# Designing a nanobody against DNA polymerase III subunit chi

The target is DNA polymerase III subunit chi from Gammaproteobacteria.

Target sequence: MPPRATEPAAAVATRIEFYVLATAGEAACLATACRLVDKARSQGLSVWIRTTSAAQSAAIDRELWTWRRGSFIAHRIHAPGRRPWPVLIGTGAPPESHRALLLNLADDVPDGFEACSRLIEIVDAREDILAASRARYKVYRDRGFAPSTVRL

Starting nanobody: QVQLVESGGGSVQAGGSLRLSCAASGSTFVPGSMGWYRQAPGKQRELVAAISLGGRTKYADFVKGRFTISRDNAKNTVYLQMNSLKPEDTAVYYCKAIGLYGELDDDDGNYWGQGTQVTVSS

Structure prediction before any mutation:
């Protein structure tokens, strides 16, 4: 009798959540991302913020800077032996050190999401953003994940 | 389990106004398109107005500017403001919602309310 055959696979599977905003606009997405990063950091989690372009990376970087002024690291000079930054922004797959939370701001399925504990999709009410989110939702379902939705 | 709850129906005299509301319930349900249909006795159910999650609207020709559809996305609620009502507007009005991702889960994605009666007397 294989008792493990009846065990849920939830501890292995990435938890995928779609945070669906009531309003259209990139500003609301960026503000939401900052709130989620702040919460994740208060819990000691590293965060990979996945973007589609250098311009989007600059936008979220600036939003994090201005939103988190009280906890900013702008006065730290990078030098040998300093700890790496717990929040990273990039267009590719998350490095091994940043697989606790993948925060997807891009419009395609993030490379390497299956290795992450959590994947959060932030979706605002612009029609093209909604359409791209439906395509990603289908990919996750087709690959056997069970995404959930959160209305913001 | 998704439920749509209509309210605001009733009886008015011609020229009057009514405001219909429909709230979608379900902690994991995010409606995409929402709208209103109506059915008078002996007639087919017909579209009155629809609104996308992003706010684009569509109206049946017979509305002729008398009705306005709107939504509150935070409350998952759609409204139909009905002005200048005519006796021919008498019907059962049904709320419809299509889940943002519902059809991708092999559900039909379409949800209907129980209907609310609107009666317009001359």
């Amino acid at each position: 009798m294989p008792p493990r055959a009846t065990e849920p696979a939830a501890a292995v599977a990435t938890r995928i959540e779609f945070y669906v905003l009531a309003t259209a606009g990139e500003a609301a997405c960026l503000a939401t991302a900052c709130r989620l990063v702040d919460k994740a950091r208060s819990q000691g989690l590293s965060v990979w913020i996945r973007t589609t372009s250098a311009a989007q990376s600059a936008a979220i970087d600036r939003e994090l800077w201005t939103w988190r002024r009280g906890s900013f690291i702008a006065h730290r000079i990078h030098a040998p032996g300093r700890r790496p930054w717990p929040v990273l922004i990039g267009t590719g797959a998350p490095p091994e050190s940043h697989r606790a939370l993948l925060l997807n701001l891009a419009d395609d399925v993030p490379d390497g999401f299956e290795a992450c504990s959590r994947l959060i999709e932030i979706v605002d009410a612009r029609e093209d953003i909604l359409a791209a989110s439906r395509a990603r939702y289908k990919v996750y379902r087709d690959r056997g994940f069970a995404p959930s939705t959160v209305r913001l | 389990q998704v439920q749509l709850v209509e309210s605001g129906g009733g009886s008015v005299q011609a020229g009057g106004s009514l405001r219909l509301s429909c709230a979608a319930s379900g902690s994991t349900f995010v409606p995409g398109s929402m709208g209103w249909y109506r059915q008078a006795p002996g007639k087919q159910r017909e579209l009155v107005a629809a609104i996308s999650l992003g706010g684009r609207t569509k109206y049946a020709d017979f509305v002729k500017g008398r009705f306005t559809i709107s939504r509150d996305n935070a409350k998952n609620t759609v409204y139909l403001q009905m002005n200048s009502l005519k006796p021919e507007d008498t019907a059962v009005y049904y709320c419809k919602a299509i889940g943002l991702y519902g059809e991708l889960d092999d559900d039909d994605g379409n949800y209907w309310g129980q209907g609310t009666q609107v009666t317009v007397s001359s």

All structures and outcomes here are computed by a model, with nothing measured in a laboratory. Residues are numbered sequentially along each chain.

## Round 1: tyrosine in place of Ser52, methionine in place of Gly99, serine in place of Tyr101

This triple mutation scores below the starting design, which remains the best design so far. Ser52 sits in the binder's CDR2 loop, Gly99 and Tyr101 in CDR3. The model cannot place either version on the target with confidence, so the contacts offer no explanation, and the three effects cannot be separated.

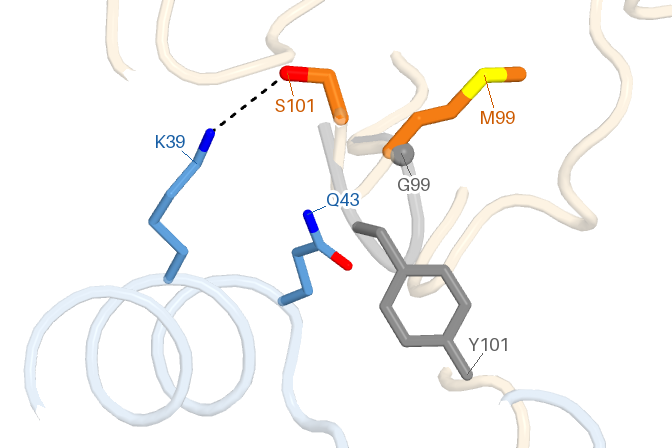
Serine in place of Tyr101 and methionine in place of Gly99 near the target's Lys39 and Gln43, with old side chains gray, new ones orange, target residues blue, and the old binder laid onto the new pose. Only one of the repeated predictions is pictured each time, with dashes for its possible hydrogen bonds; a bond that most other predictions lack is treated as absent in the text.

## Round 2: isoleucine in place of Tyr101

Alone in CDR3, this mutation is computed to be unfavorable, and the starting design stays in place. Isoleucine swaps an aromatic ring with a hydroxyl for a smaller, purely greasy side chain. With no reliable interface before or after, why that matters can't yet be read from contacts.

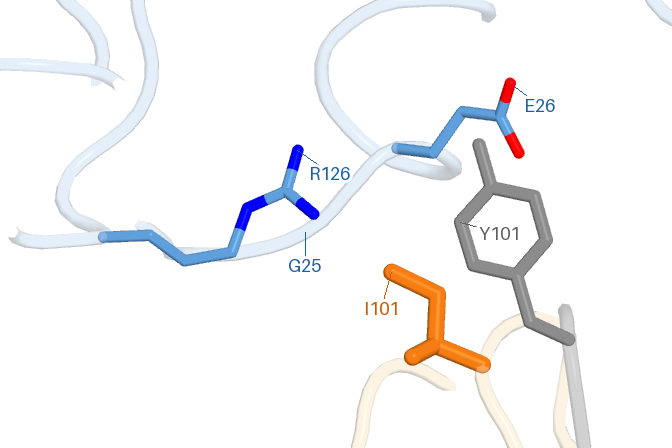
Isoleucine in place of Tyr101 near the target's Gly25, Glu26 and Arg126, with the old binder laid onto the new pose.

## Round 3: leucine in place of Tyr101

Leucine is also inferior to tyrosine by the score, so the starting design carries on. Like isoleucine, it is greasy but has neither ring nor hydroxyl. The interface remains too uncertain to explain the result.

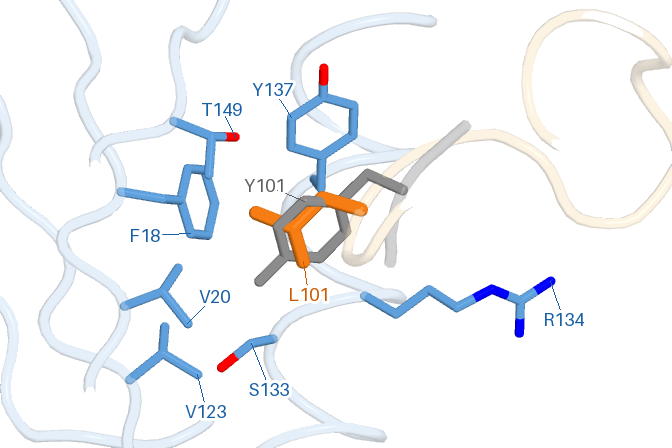
Leucine in place of Tyr101 near the target's Phe18, Ser133, Arg134 and Tyr137.

## Round 4: lysine in place of Ser52

This mutation scores far above the starting design and becomes the best design so far. In CDR2, a small polar side chain gives way to a long, positively charged one. The model now shows a readable interface, yet Lys52 itself holds no lasting contact with the target. The contacts therefore don't explain the gain.

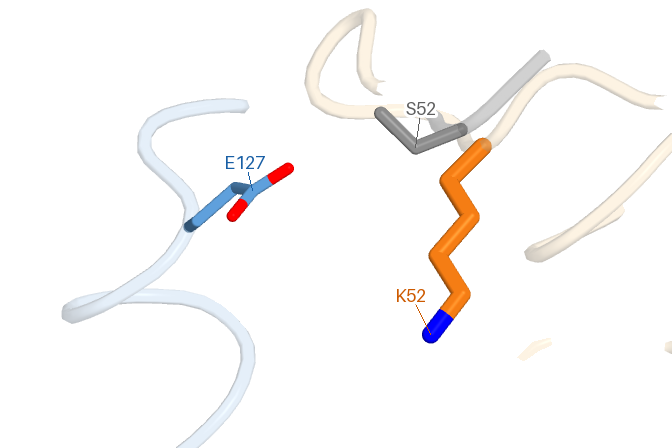
Lysine in place of Ser52, with the target's Glu127.

## Round 5: tyrosine in place of Gly26, glutamate in place of Arg56, asparagine in place of Tyr101

Together, these mutations are expected to reduce affinity by a large margin, so the Lys52 design is kept. In that design, Tyr101 lies against the target's Phe18, Ser133, Arg134 and Tyr137, and hydrogen-bonds to Ser133. Gly26 in CDR1 and Arg56 in CDR2 make only slight contact, with the target's Arg151 and Glu127 respectively. The triple mutant has no reliable interface. Losing the tyrosine's ring may contribute, but this round cannot isolate it.

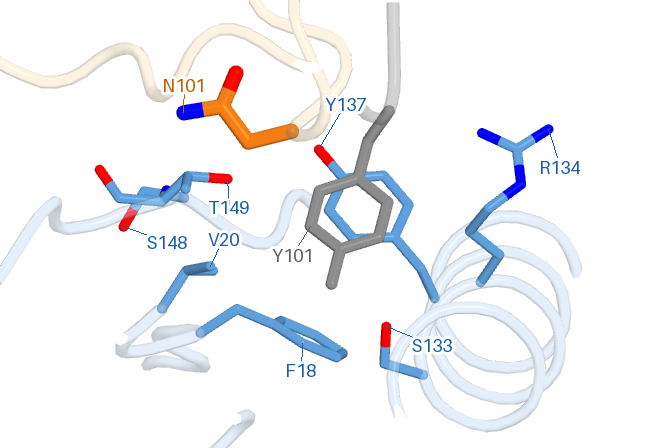
Asparagine in place of Tyr101 near the target's Phe18, Ser133, Arg134 and Tyr137, with the variant laid onto the earlier design's pose.

## Round 6: tyrosine in place of Glu103

The mutant is much less likely to bind, by the model, and the Lys52 design stays the best. Glu103, in CDR3, forms a salt bridge with the target's Arg134. Tyrosine carries no negative charge to maintain it, which probably accounts for at least part of the loss. The variant's own interface can't be read with confidence.

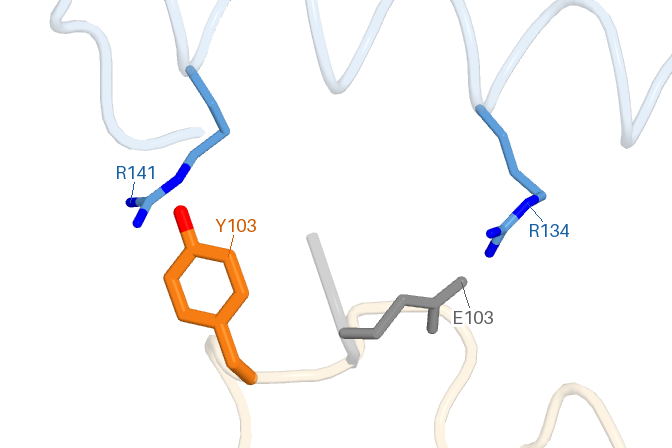
Tyrosine in place of Glu103 near the target's Arg134 and Arg141, with the variant laid onto the earlier design's pose.

## Round 7: tyrosine in place of Arg56, aspartate in place of Tyr101, tyrosine in place of Asp105

This combination scores far below the best design so far, which is unchanged. Before the mutations, Tyr101 has its contacts around the target's Ser133, while Asp105, also in CDR3, touches and hydrogen-bonds to the target's Tyr137 and forms a salt bridge with Arg141. Tyrosine at 105 has no charge for that bridge, a likely cost. Still, three positions change at once and the new interface is unreliable, so the blame stays shared.

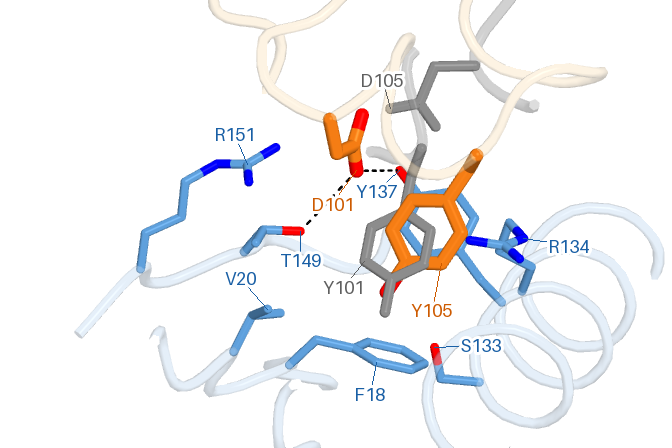
Aspartate in place of Tyr101 and tyrosine in place of Asp105 near the target's Ser133, Arg134, Tyr137 and Arg151.

## Round 8: serine in place of Thr28, arginine in place of Leu53, valine in place of Tyr101

The trio is computed to be strongly unfavorable, and the Lys52 design carries on. Thr28 in CDR1 only grazes the target's Thr149, whereas Leu53 in CDR2 rests against Leu130. Valine at 101 is smaller than tyrosine and cannot hydrogen-bond through its side chain, a plausible handicap. No dependable interface remains to show which mutation matters most.

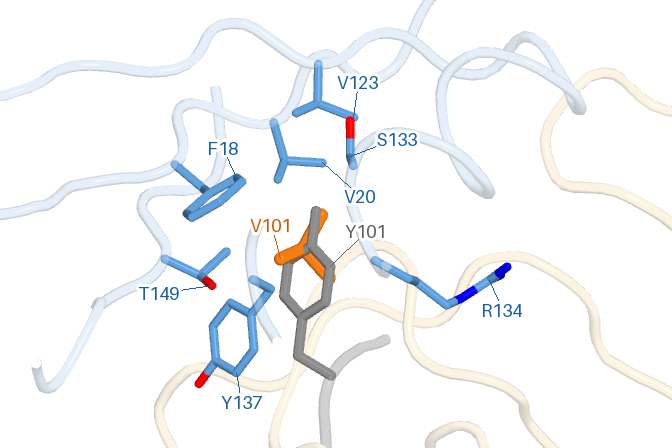
Valine in place of Tyr101 near the target's Phe18, Ser133, Arg134 and Tyr137.

## Round 9: arginine in place of Leu53

On its own, this mutation is superior by the score, and the design with Lys52 and Arg53 becomes the best so far. Leu53 touches only the target's Leu130. Arg53 keeps that contact, adds Val20, and its side chain hydrogen-bonds to the backbone of Leu21. Arginine's mix of length and polarity likely suits this spot, where greasy side chains lie beside exposed backbone. Elsewhere, the backbone of the binder's Phe29 gains a hydrogen bond to the target's Arg151.

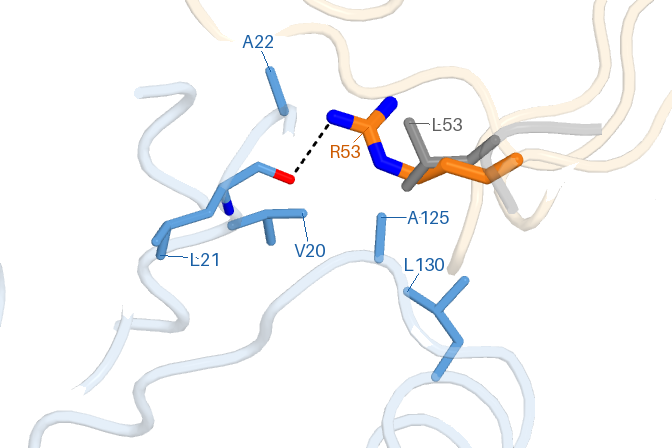
Arginine in place of Leu53 near the target's Val20, Leu21, Ala22 and Leu130.

## Round 10: serine in place of Gly102

This CDR3 mutation scores level with the best design so far, which is retained. Gly102 has no lasting contact, and Ser102 merely grazes the target's Arg134. Around it, Glu103 trades its salt bridge with Arg134 for one with Arg141, and Leu104 loses its contacts with Arg134 and Tyr137. These gains and losses may roughly cancel.

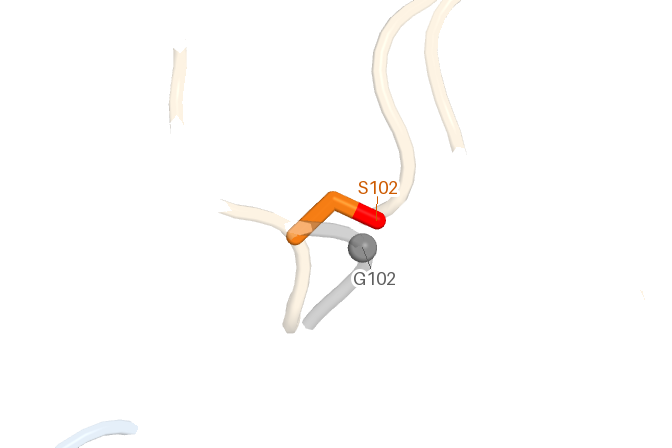
Serine in place of Gly102, with no target residue close enough to be drawn.

## Round 11: threonine in place of Tyr101

Threonine is expected to reduce affinity greatly, so the Lys52 and Arg53 design remains. Tyr101 now also touches the target's Thr149, in addition to Phe18, Ser133, Arg134 and Tyr137. Threonine retains a hydroxyl but has no ring, suggesting that a hydroxyl alone is not enough here. The mutant's interface is not reliable.

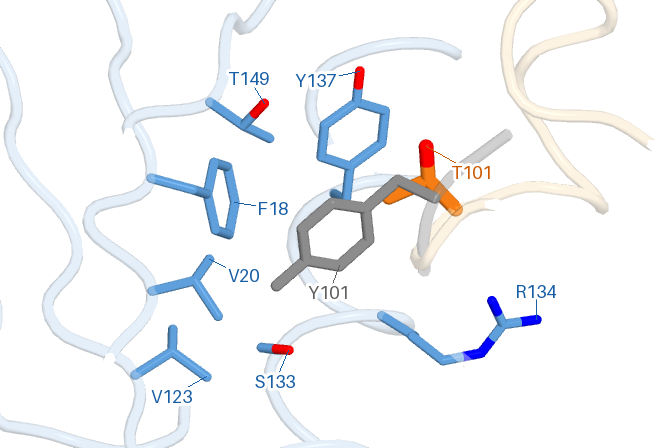
Threonine in place of Tyr101 near the target's Phe18, Ser133, Tyr137 and Thr149, with the variant laid onto the earlier design's pose.

## Round 12: asparagine in place of Thr28, aspartate in place of Gly99, proline in place of Leu104

The combination is more likely to bind, by the model, and all three mutations join Lys52 and Arg53 in the best design so far. In CDR1, residue 28 keeps its backbone hydrogen bond to the target's Thr149, while the asparagine side chain adds contact with Thr149 and a hydrogen bond to the backbone of Arg151. In CDR3, Asp99 makes no lasting contact, and Pro104 gives up Leu104's contacts with Arg134, Tyr137 and Lys138. Glu103's salt bridge moves from Arg134 to Arg141, and Asp105 loses its own with Arg141. Asparagine's polar side chain offers a plausible benefit, but the gain belongs to the set.

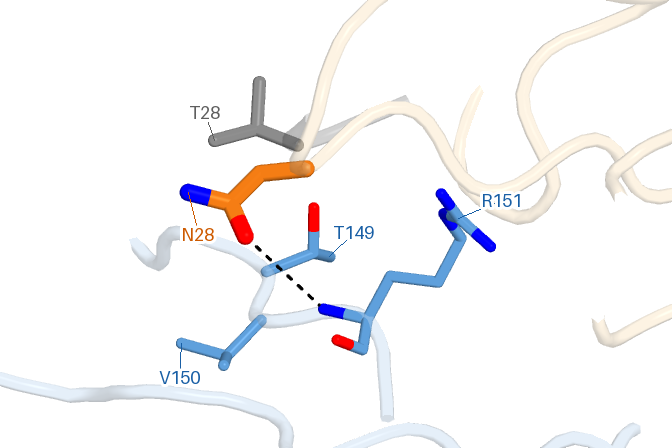
Asparagine in place of Thr28 near the target's Thr149, Val150 and Arg151.

## Round 13: methionine in place of Phe29, arginine in place of Gly54, arginine in place of Leu100

This set scores far below the best design so far, which stays as it was. Leu100 in CDR3 lies against the target's Val20, Leu130 and Arg134, and its backbone hydrogen-bonds to Arg134. Phe29 contributes a backbone hydrogen bond to Arg151, and Gly54 in CDR2 sits lightly by Ala125, Glu127 and Leu130. Arginine at 100 would bring positive charge near Arg134, a possible source of repulsion. The variant has no trustworthy interface, and the three effects stay entangled.

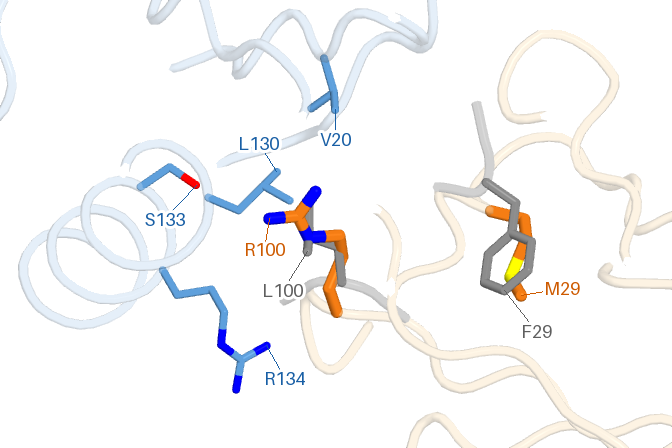
Arginine in place of Leu100 and methionine in place of Phe29 near the target's Val20, Leu130, Ser133 and Arg134.

## Round 14: phenylalanine in place of Tyr101

Phenylalanine is inferior by the score, and the best design so far keeps its tyrosine. The ring still touches the target's Phe18, Ser133, Arg134 and Tyr137, but the hydrogen bond to Ser133 is gone, as is the contact with Thr149. Since the two side chains differ only by a hydroxyl, its loss is the likely reason.

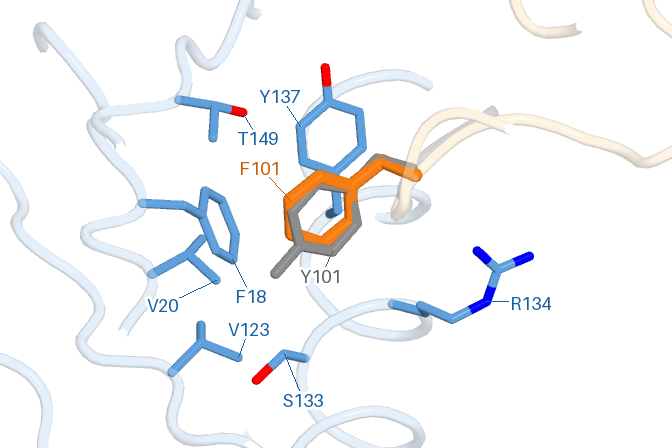
Phenylalanine in place of Tyr101 near the target's Phe18, Ser133, Arg134 and Thr149.

## Round 15: phenylalanine in place of Arg53

This mutation is computed to be highly unfavorable, leaving Arg53 in place. Phe53 keeps contact with the target's Val20 and Leu130 and adds Ala125, but loses the side-chain hydrogen bond to the backbone of Leu21. Greasy contact alone seems insufficient here. Nearby bonds to Arg151 also rearrange, so the loss may not come from residue 53 alone.

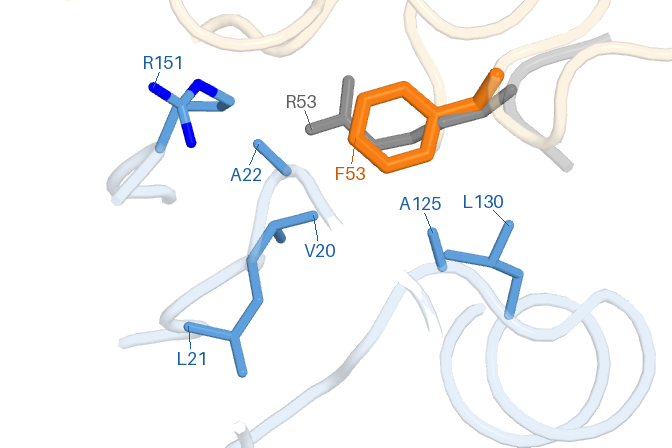
Phenylalanine in place of Arg53 near the target's Val20, Leu21, Ala125 and Leu130.

## Round 16: asparagine in place of Tyr101

Asparagine, now tested alone, scores far below the best design so far, which is again unchanged. It is polar but lacks the ring that reaches the target's Phe18, Ser133, Arg134, Tyr137 and Thr149. That missing aromatic surface is the probable cause, though the mutant's interface is unreliable.

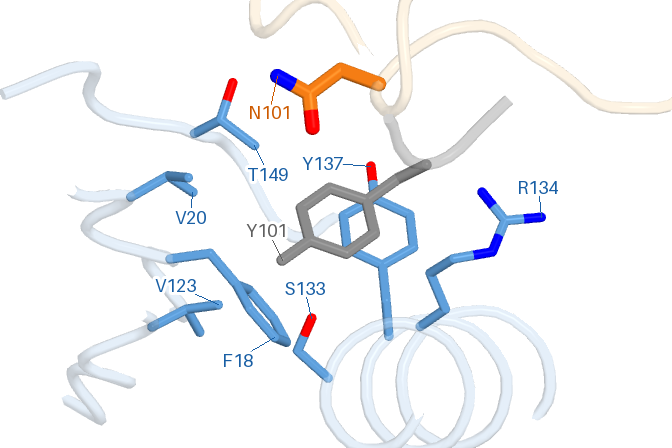
Asparagine in place of Tyr101 near the target's Phe18, Ser133, Tyr137 and Thr149, with the variant laid onto the earlier design's pose.

## The final design

The overall best is the design from round 12, with Asn28, Lys52, Arg53, Asp99 and Pro104. It scores far above the starting design, and its modelled interface is confident.

Final nanobody: QVQLVESGGGSVQAGGSLRLSCAASGSNFVPGSMGWYRQAPGKQRELVAAIKRGGRTKYADFVKGRFTISRDNAKNTVYLQMNSLKPEDTAVYYCKAIDLYGEPDDDDGNYWGQGTQVTVSS

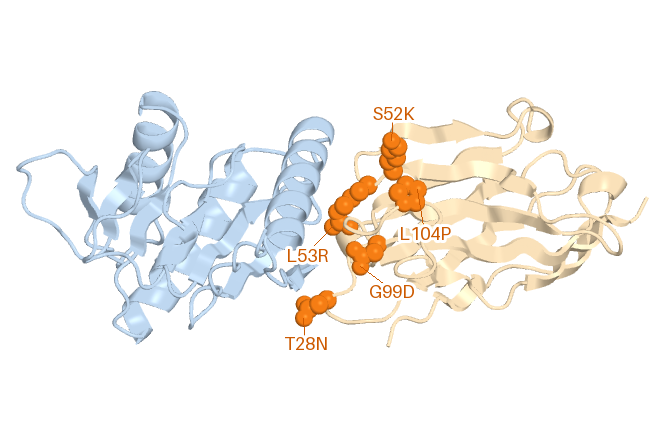
The whole final complex, with the target pale blue, the binder pale orange, and the side chains that differ from the start shown as orange spheres.

## What this target wants from a binder

The predictions favor tyrosine at binder position 101 most consistently. It needs both its ring, set among the target's Phe18, Arg134 and Tyr137, and its hydroxyl, which allows the bond to Ser133. Isoleucine, leucine, threonine, asparagine and phenylalanine all score lower when tested alone. Serine, aspartate and valine appear only in losing combinations.

At 53, a long polar side chain is favored: arginine beats both leucine and phenylalanine, reaching the backbone of Leu21 while touching Val20 and Leu130. At 103, a negative charge suits the target's Arg134 and Arg141, and the one neutral replacement tried, tyrosine, costs a great deal. Lysine at 52 is strongly favored over serine, for reasons the contacts don't show.

Other lessons are more tentative. Asparagine at 28 looks well matched to Thr149 and the backbone of Arg151, but it arrived with two other mutations. Leucine at 100 fits beside Val20 and Leu130, and arginine there was tried only in company. Position 102 seems tolerant of serine.

What the predictions advise against is trimming the ring at 101, removing the charge at 103, or relying on greasy contact alone at 53.